Designing an antibody Fv against a bacterial RNA polymerase alpha subunit C-terminal domain-containing protein

Target sequence: MSSEKYLMICEKGHKYYKSSDCTSCPTCDKEKKPDSGFLSKLSSPARNALIHEKIDTLPKLSKYTEKEILKIHGIGPASLPNLRASLKEAGLSFEK

Starting Fv: VH: QVQLVQSGAEVKKPGASVKVSCKASGYTFTKYLLHWVRQAPGQGLEWMGETLMGYDYTTYNEKFKGKATMTRDTSTSTAYMELSSLRSEDTAVYYCTIRPGPSPHPVYWGQGTLVTVSS VL: DIVMTQTPLSLSVTPGQPASISCRSSQSLLGSLDLRRLEWYLQKPGQSPKLLIYKVSNRASGVPDRFSGSGSGTDFTLKISRVEAEDVGVYYCFQSRADSATFGQGTKLEIK

Here is the predicted structure of the unmutated complex.
């Protein structure tokens, strides 16, 4: 059986390599919350800020502009590249 | 031009279910949130939930979880809202509406669908 | 969930006189996200609701300048500087958040 790995993007935007030994997204499995794995990629202040605002899934995040997200205490410009990438991997984008 | 055209009025008995449709035209259906709002006779507006049509992701008002099921068919640009286990308190006009976000976008409402539940 | 409380629930106004409708949220909307989602709607008799004000204070297209919105935090106000007969209907404030949205109870405006 081939041991080739395939790049996968789960519906929450997590990248991982699938092989015969791995059948699911390890980040989603570890977090146990659907659509919220992008939070684990953030600093603790940024993650806690989004959770406080009830923005705990990528579809909810896509409701807001980048300017609006930056106004949240605990979110700085350094968080945006990761958030953009997570949205893009899920086929979403920030509001314009 | 943007339009939201809803299915016709329904009369149901308690315990039945009903499925209301909202056909959208004049915009990219998959790009926007679509909301469902109800209004009982002589009462105010009540937000029921919203669906991100391109992602098929629904956020329900907690009051309607288990009662309402919001779905869509992107090939026909049609949103659906199904109510189960109907009671007389579910008698209302049900609206679909597009809420494009914080930018100055026009807000469009369907014409409303009267659902009457009588014993 | 955020509760939006409107006062008064009913208002009877002589044409040409001002009117003021208050909307109070049960939780502060000090975060810019919540302020950007505060809206006012008018539902005229027999019609679907129509947007009047978005983002607290911005008039929607075609809304006369006699309508204005203001407020912050928990307290928001819709003002009509000079009420006209066409202004009859029910006014609703509305807020939305990432996981919920809420209308106020409505304020019925009548001509006296």
């Amino acid at each position: 059986m081939s041991s080739e790995k395939y790049l996968m993007i789960c519906e929450k935007g997590h990248k991982y390599y699938k092989s015969s030994d791995c059948t699911s997204c390890p980040t989603c499995d570890k977090e146990k919350k659907p659509d919220s794995g992008f939070l684990s990629k953030l600093s603790s202040p940024a993650r806690n800020a989004l959770i406080h605002e009830k923005i705990d899934t990528l579809p909810k995040l896509s409701k807001y502009t980048e300017k609006e997200i930056l106004k949240i205490h605990g979110i700085g410009p350094a968080s945006l590249p990761n958030l953009r990438a997570s949205l893009k991997e899920a086929g979403l984008s920030f509001e314009k | 031009q943007v339009q939201l055209v809803q299915s016709g009025a329904e009369v149901k008995k308690p315990g039945a279910s009903v499925k209301v449709s909202c056909k959208a035209s004049g915009y990219t259906f998959t790009k926007y949130l679509l909301h469902w709002v109800r209004q009982a006779p002589g009462q105010g507006l009540e937000w029921m939930g919203e669906t991100l049509m391109g992602y098929d992701y629904t956020t329900y008002n907690e009051k309607f979880k288990g009662k309402a099921t919001m779905t869509r068919d992107t090939s026909t640009s049609t949103a659906y809202m199904e109510l189960s286990s109907l009671r007389s308190e579910d008698t209302a006009v049900y609206y679909c509406t597009i809420r494009p976000g914080p930018s100055p976008h026009p807000v469009y409402w369907g014409q409303g669908t009267l659902v009457t539940v009588s014993s | 969930d955020i509760v939006m409380t409107q006062t008064p629930l009913s208002l009877s106004v002589t044409p040409g006189q001002p009117a003021s409708i208050s909307c109070r949220s049960s939780q502060s909307l000090l975060g810019s996200l919540d302020l950007r989602r505060l809206e006012w709607y008018l539902q005229k008799p027999g019609q679907s609701p129509k947007l009047l004000i978005y983002k607290v204070s911005n008039r929607a297209s075609g809304v006369p300048d006699r309508f204005s919105g203001s407020g912050s935090g928990t307290d928001f106000t819709l003002k009509i500087s000079r009420v006209e007969a066409e202004d009859v209907g029910v006014y609703y404030c509305f807020q939305s958040r990432a996981d919920s949205a809420t209308f106020g109870q409505g304020t019925k405006l009548e001509i006296k």

The site spanned helices and loops of the target. Target Lys63 formed a salt bridge with heavy Glu50, lay against heavy Leu33, and was hydrogen-bonded to light Arg37, Arg97 and Ala98. Heavy CDR-H2 covered target Pro59 and Leu92, while light CDR-L1 met target Tyr64, Glu68 and Ile72.

Numbering is sequential along each chain, and binder residues are marked heavy or light. All structures and binding outcomes here were computed, not measured. Each round altered the running best, initially the starting Fv.

Round 1. With light A98Y, binding to the target was predicted to be poorer. Light Ala98, in CDR-L3, had nestled among target Lys54, Ile55, Lys60 and Tyr64. The variant could not be placed reliably on the target, perhaps because this recess was too small for a tyrosine ring.

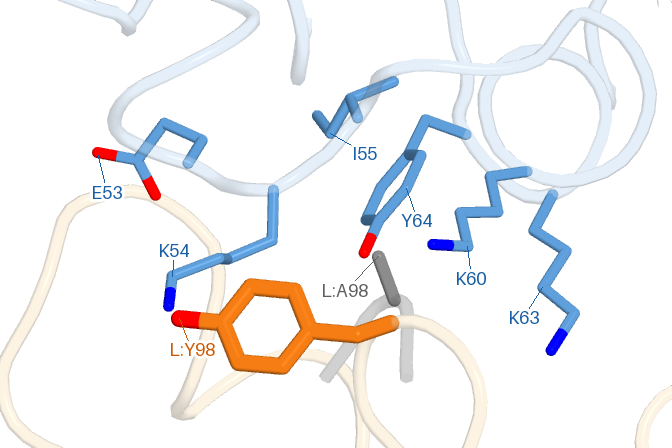
Light A98Y, with the old side chain gray, the new one orange, and target residues including Lys54, Ile55, Lys60 and Tyr64 blue. The close-ups each come from a single predicted structure, whose polar contacts are dashed; the text follows the consensus of the predictions, so the two can differ.

Round 2. For the binder carrying heavy D56N/T58I and light R36L, predicted association was favored, and it became the running best. Neither heavy position held a steady contact before or after, while light Leu36 lay against target Glu68 as the arginine had. The binder shifted: heavy Lys31 reached target Leu92, light Lys55 formed a salt bridge with target Glu68, and light Ala98 lost its packing against target Tyr64. No single change could be credited.

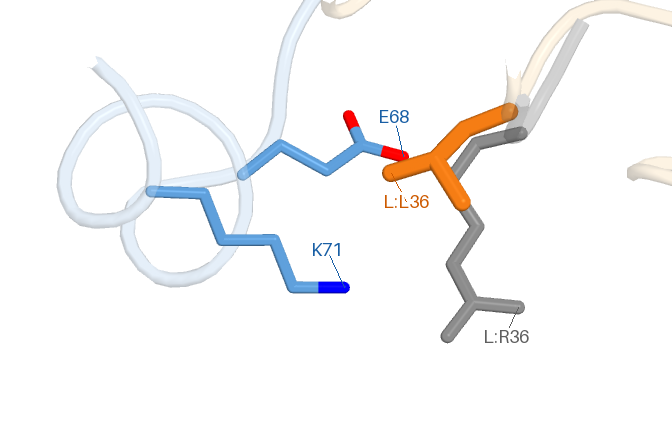
Light R36L with target Glu68 and Lys71.

Round 3. Under heavy L52F/S103K and light R37F, modelled affinity went down sharply. Heavy Leu52 had rested on target Pro59 and Leu92, heavy Ser103 had grazed target Glu95, and light Arg37 had paired with target Glu68 and Glu95. No dependable bound structure emerged. Removing the arginine's charge was a plausible cause, though this round did not isolate it.

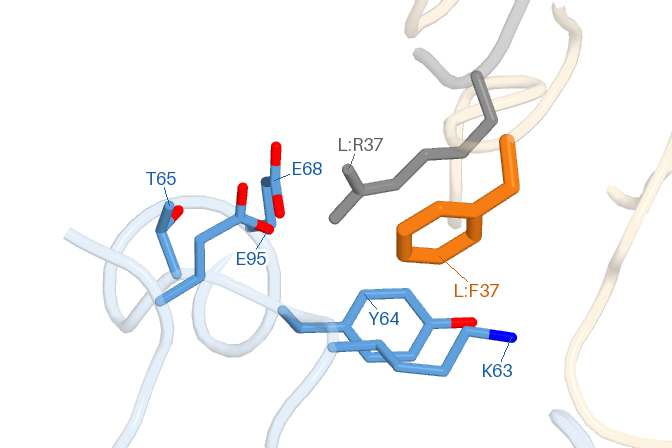
Light R37F with target Lys63, Tyr64, Glu68 and Glu95.

Round 4. Heavy E50W with light L33I/A98E, against the running best, gave much weaker predicted binding. Heavy Glu50 had paired with target Lys63, light Leu33 had touched target Tyr64, Glu68 and Ile72, and light Ala98 had lain against target Lys54 and Lys60. The variant's placement was uncertain; a lost salt bridge or crowding could have contributed.

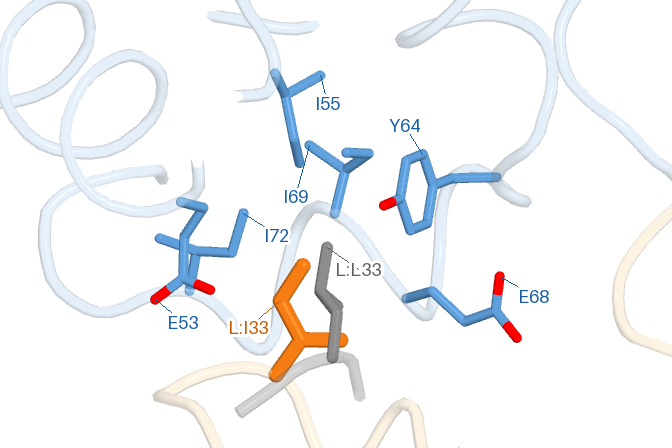
Light L33I with target Tyr64, Glu68 and Ile72.

Round 5. When heavy P104T was made, binding was expected to be poorer. The proline, in CDR-H3, had leaned on target Glu95, whereas threonine made no lasting contact. The ring may have supplied both a packing surface and a restraint on the loop.

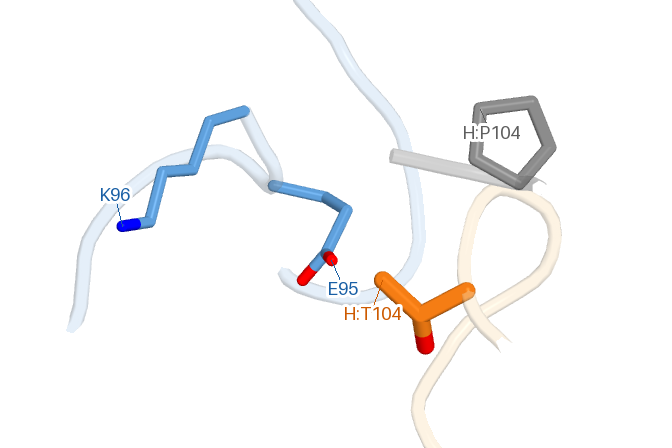
Heavy P104T with target Glu95 and Lys96.

Round 6. For the binder carrying heavy F29S, computed association was disfavored relative to the running best. Neither residue at this CDR-H1 position steadily touched the target, and heavy Lys31 even gained a hydrogen bond to the backbone of target Gly91. The contacts did not explain the loss, but a phenylalanine here commonly supports the loop from within.

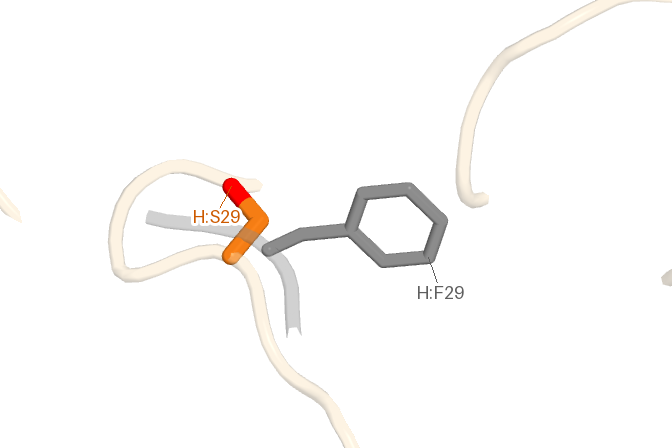
Heavy F29S, with no target residue near enough to draw.

Round 7. Under heavy P102Y/S103N and light D99W, predicted affinity fell steeply. Heavy Pro102 had shared a backbone-to-backbone hydrogen bond with target Lys96. Heavy Tyr102 still touched that lysine, but both it and heavy Asn103 made backbone hydrogen bonds to target Glu95 instead. Light Trp99 pressed on target Lys54, which the aspartate had only brushed. Light Ala98 regained packing against target Tyr64 but lost target Lys54 and its hydrogen bond to target Lys63. The new contacts apparently did not repay those displaced.

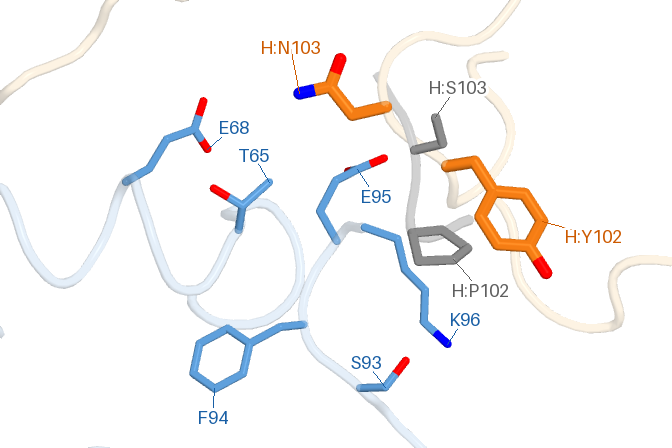
Heavy P102Y/S103N with target Ser93, Phe94, Glu95 and Lys96.

Round 8. Heavy P104L was predicted to bind more weakly than the running best. Leucine only skimmed target Glu95, where proline had packed, and heavy Lys31 lost touch with target Leu92. Hydrophobic character alone seemed unable to replace the ring.

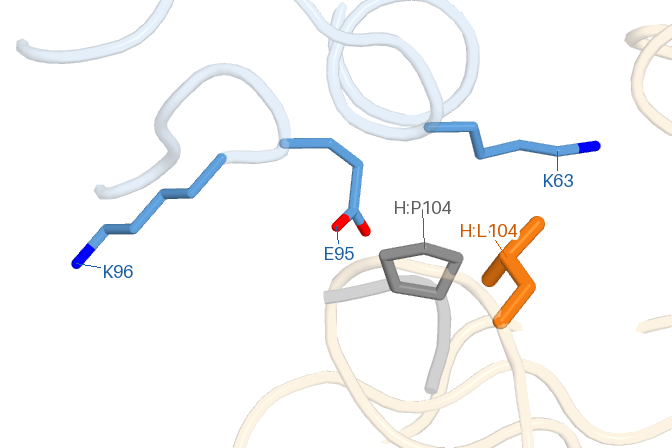
Heavy P104L with target Lys63, Glu95 and Lys96.

Round 9. With light A98P, binding was predicted to be better, and the change was carried forward. Alanine had touched target Lys54 and Lys60; proline extended that packing to target Ile55 and Tyr64. It kept the backbone hydrogen bond to target Lys63, although the one to target Tyr64 disappeared, as did that between light Arg97 and target Lys63. The compact ring probably filled the recess without crowding it, and may have stiffened the loop.

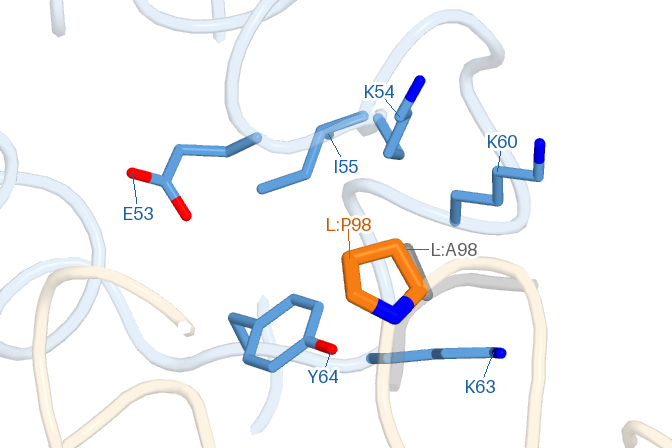
Light A98P with target Lys54, Ile55, Lys60, Lys63 and Tyr64.

Round 10. For the binder carrying heavy S103G, modelled association was disfavored. Neither serine nor glycine held a steady contact, yet light Arg37 and light Lys55 both lost their salt bridges to target Glu95. A more flexible CDR-H3 may have unsettled these charge pairs.

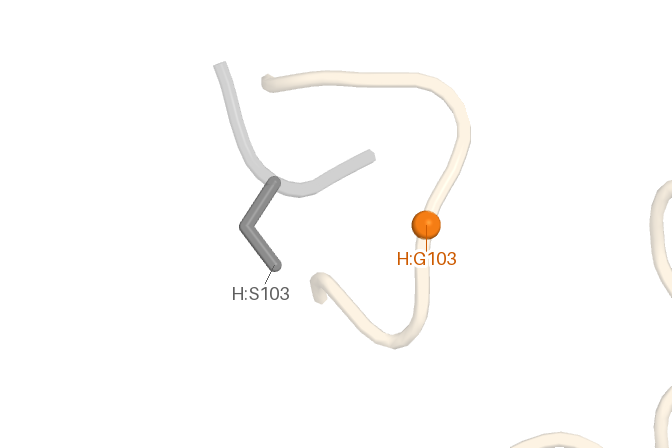
Heavy S103G, with the old binder laid onto the new pose and no target residue near enough to draw.

Round 11. Under light R37Y, computed affinity dropped greatly. Tyrosine preserved the arginine's hydrogen bond to the backbone of target Lys63 and its packing against target Tyr64, but not the salt bridges to target Glu68 and Glu95. The binder shifted, light Ser32 and Leu33 gaining contacts as light Leu35 lost them, and light Lys55 parted from target Glu95. The positive charge appeared to be central to the arginine's role.

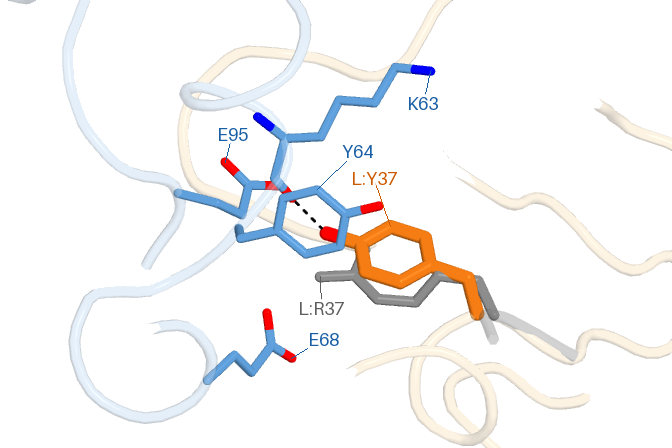
Light R37Y with target Lys63, Tyr64, Glu68 and Glu95, the old binder laid onto the new pose.

Round 12. Heavy Y57F, against the running best, gave far weaker predicted binding. Both rings lay against target Pro59 and Lys60, so the contacts did not explain why removing a hydroxyl cost so much. A chemically conservative change is not always a harmless one.

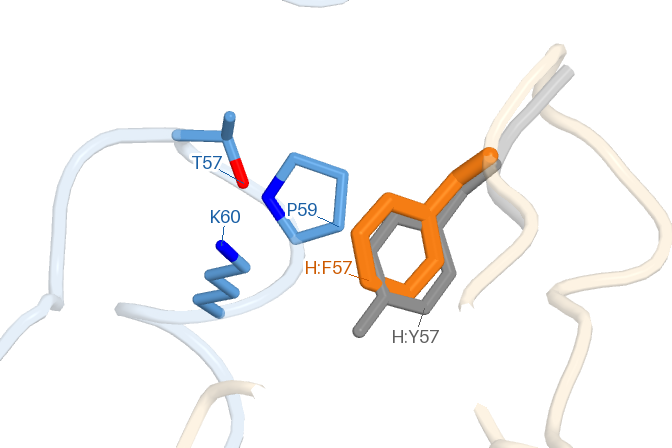
Heavy Y57F with target Thr57, Pro59 and Lys60, the old binder laid onto the new pose.

Round 13. When light P98R was made, binding was expected to be much poorer. Proline had fitted among target Lys54, Ile55, Lys60 and Tyr64, and the arginine variant found no convincing placement. As with tyrosine, size was a likely problem, here perhaps compounded by repulsion from the target's lysines.

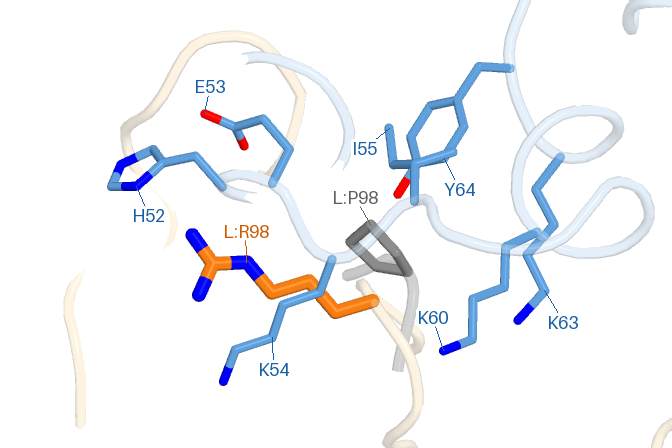
Light P98R with target Lys54, Ile55, Lys60, Lys63 and Tyr64.

Round 14. For the binder carrying heavy E50L/Y57F and light L30I, predicted association was strongly disfavored. Heavy Glu50 had paired with target Lys63 and heavy Tyr57 had covered target Pro59 and Lys60, while light Leu30 had no stable contact. The new complex was too uncertain to interpret. Since heavy Y57F was costly alone, the loss could not be pinned on the salt bridge.

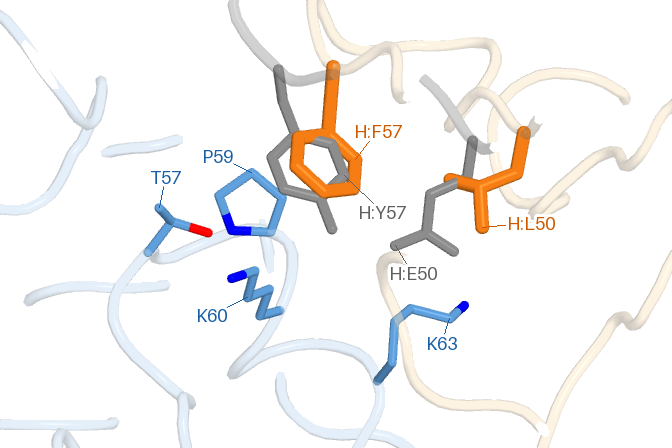
Heavy E50L/Y57F with target Thr57, Pro59, Lys60 and Lys63.

Round 15. Under light D99W, modelled affinity went far down. Aspartate had rested against target Lys54, and the variant had no reliable bound arrangement. A small acid presumably suited this lysine-rich patch better than a bulky indole, suggesting that this change also contributed in round 7.

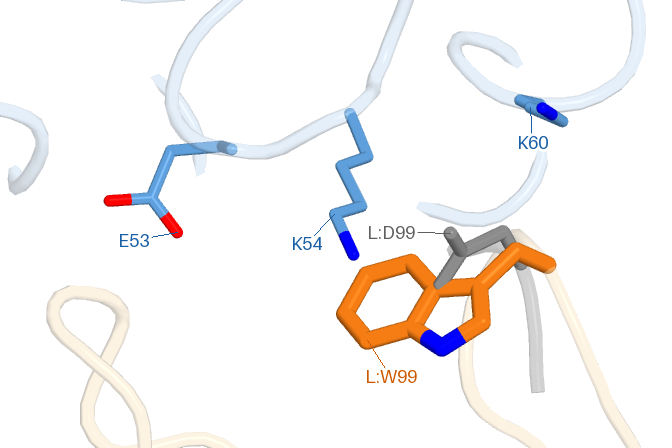
Light D99W with target Glu53, Lys54 and Lys60.

Round 16. Light R37F was predicted to bind much more weakly than the running best. Phenylalanine could supply neither the arginine's salt bridges to target Glu68 and Glu95 nor a side-chain hydrogen bond to the backbone of target Lys63, and no trustworthy complex resulted. Both aromatic replacements thus pointed to a need for positive charge here.

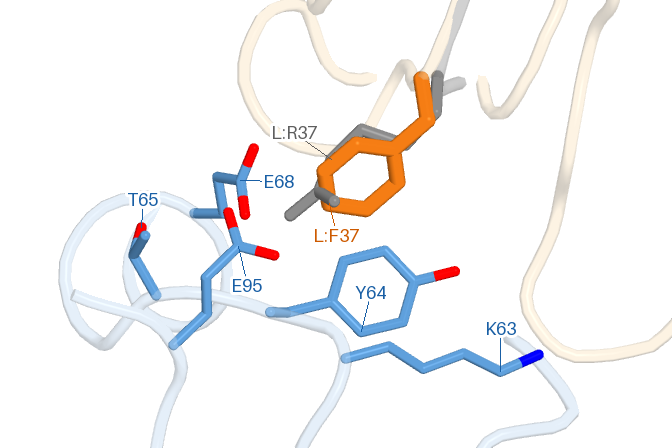
Light R37F with target Lys63, Tyr64, Glu68 and Glu95, the variant laid onto the earlier design's pose.

Round 17. With heavy P104Y, binding was predicted to be poorer. Proline's packing against target Glu95 dwindled to a glancing contact, and heavy Leu52 replaced heavy Tyr55 against target Leu92. Polar, aliphatic and aromatic substitutes had all loosened the contact with target Glu95, suggesting that proline's shape mattered.

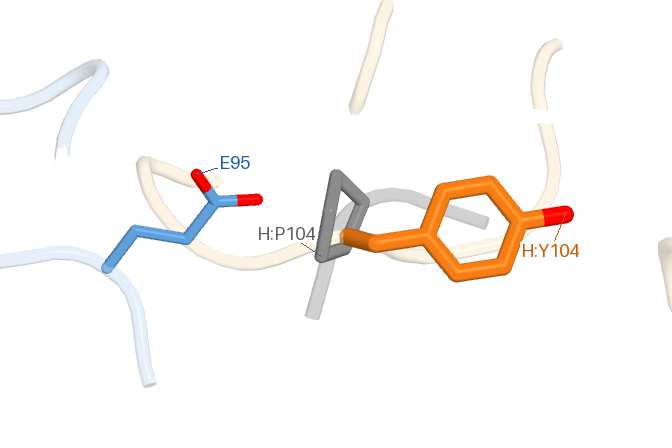
Heavy P104Y with target Glu95, the old binder laid onto the new pose.

Round 18. For the binder carrying heavy G101L, computed association was favored, and it became the running best. Glycine had made no steady contact; leucine just reached target Ser62, and heavy Lys31 gained packing against target Gly91. Such a faint direct contact explained little, so leucine may have acted by steadying CDR-H3.

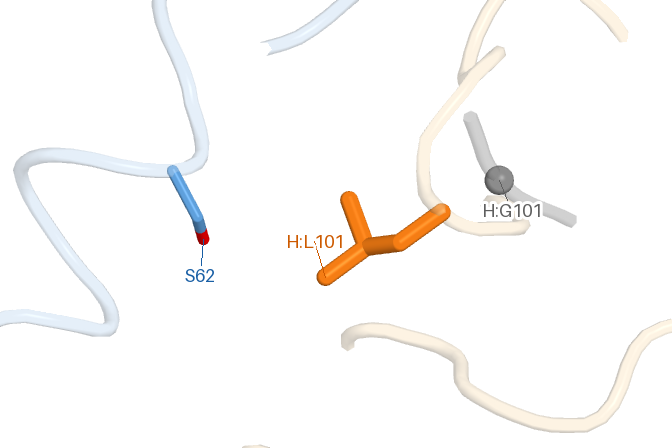
Heavy G101L with target Ser62, the old binder laid onto the new pose.

The overall best design combined heavy D56N/T58I/G101L with light R36L/A98P. Its predicted binding was far better than that of the starting Fv, and its interface was modelled with moderate confidence.

Final Fv: VH: QVQLVQSGAEVKKPGASVKVSCKASGYTFTKYLLHWVRQAPGQGLEWMGETLMGYNYITYNEKFKGKATMTRDTSTSTAYMELSSLRSEDTAVYYCTIRPLPSPHPVYWGQGTLVTVSS VL: DIVMTQTPLSLSVTPGQPASISCRSSQSLLGSLDLLRLEWYLQKPGQSPKLLIYKVSNRASGVPDRFSGSGSGTDFTLKISRVEAEDVGVYYCFQSRPDSATFGQGTKLEIK

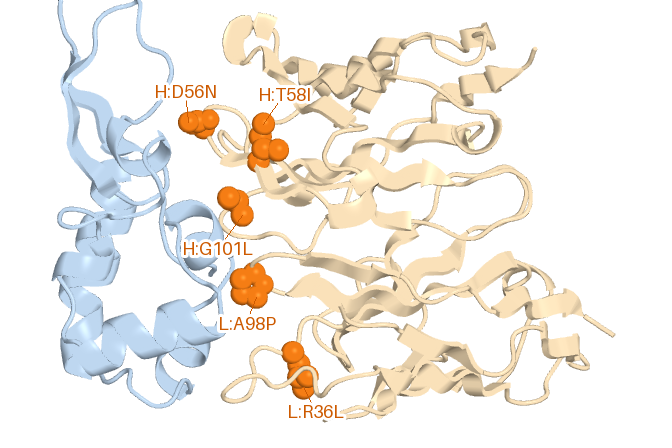
The whole final complex, with the target pale blue, the binder pale orange, and side chains that differ from the start as orange spheres.

The predictions favored a binder that matched the target's charges. The clearest case was arginine at light 37, which joined light Lys55 in pairing with target Glu68 and Glu95. Acids faced the target's lysines: light Asp99 beside target Lys54, and heavy Glu50 bridging to target Lys63, although heavy 50 was never changed alone.

They also favored compact, rigid residues where the loops met the surface: proline at light 98 against target Lys54, Ile55 and Tyr64, and proline at heavy 104 against target Glu95. Tyrosine was preferred at heavy 57, over target Pro59 and Lys60, and leucine over glycine at heavy 101. Heavy Lys31, Tyr55 and Pro102 lined the target from Ala90 to Lys96, though their individual worth was untested.

The changes to avoid, by these predictions, were large side chains at light 98 or 99, aromatics at light 37, removal of the heavy Tyr57 hydroxyl, and replacement of heavy Pro104. Even without a steady target contact, heavy Phe29 and Ser103 were better kept than trimmed to smaller residues.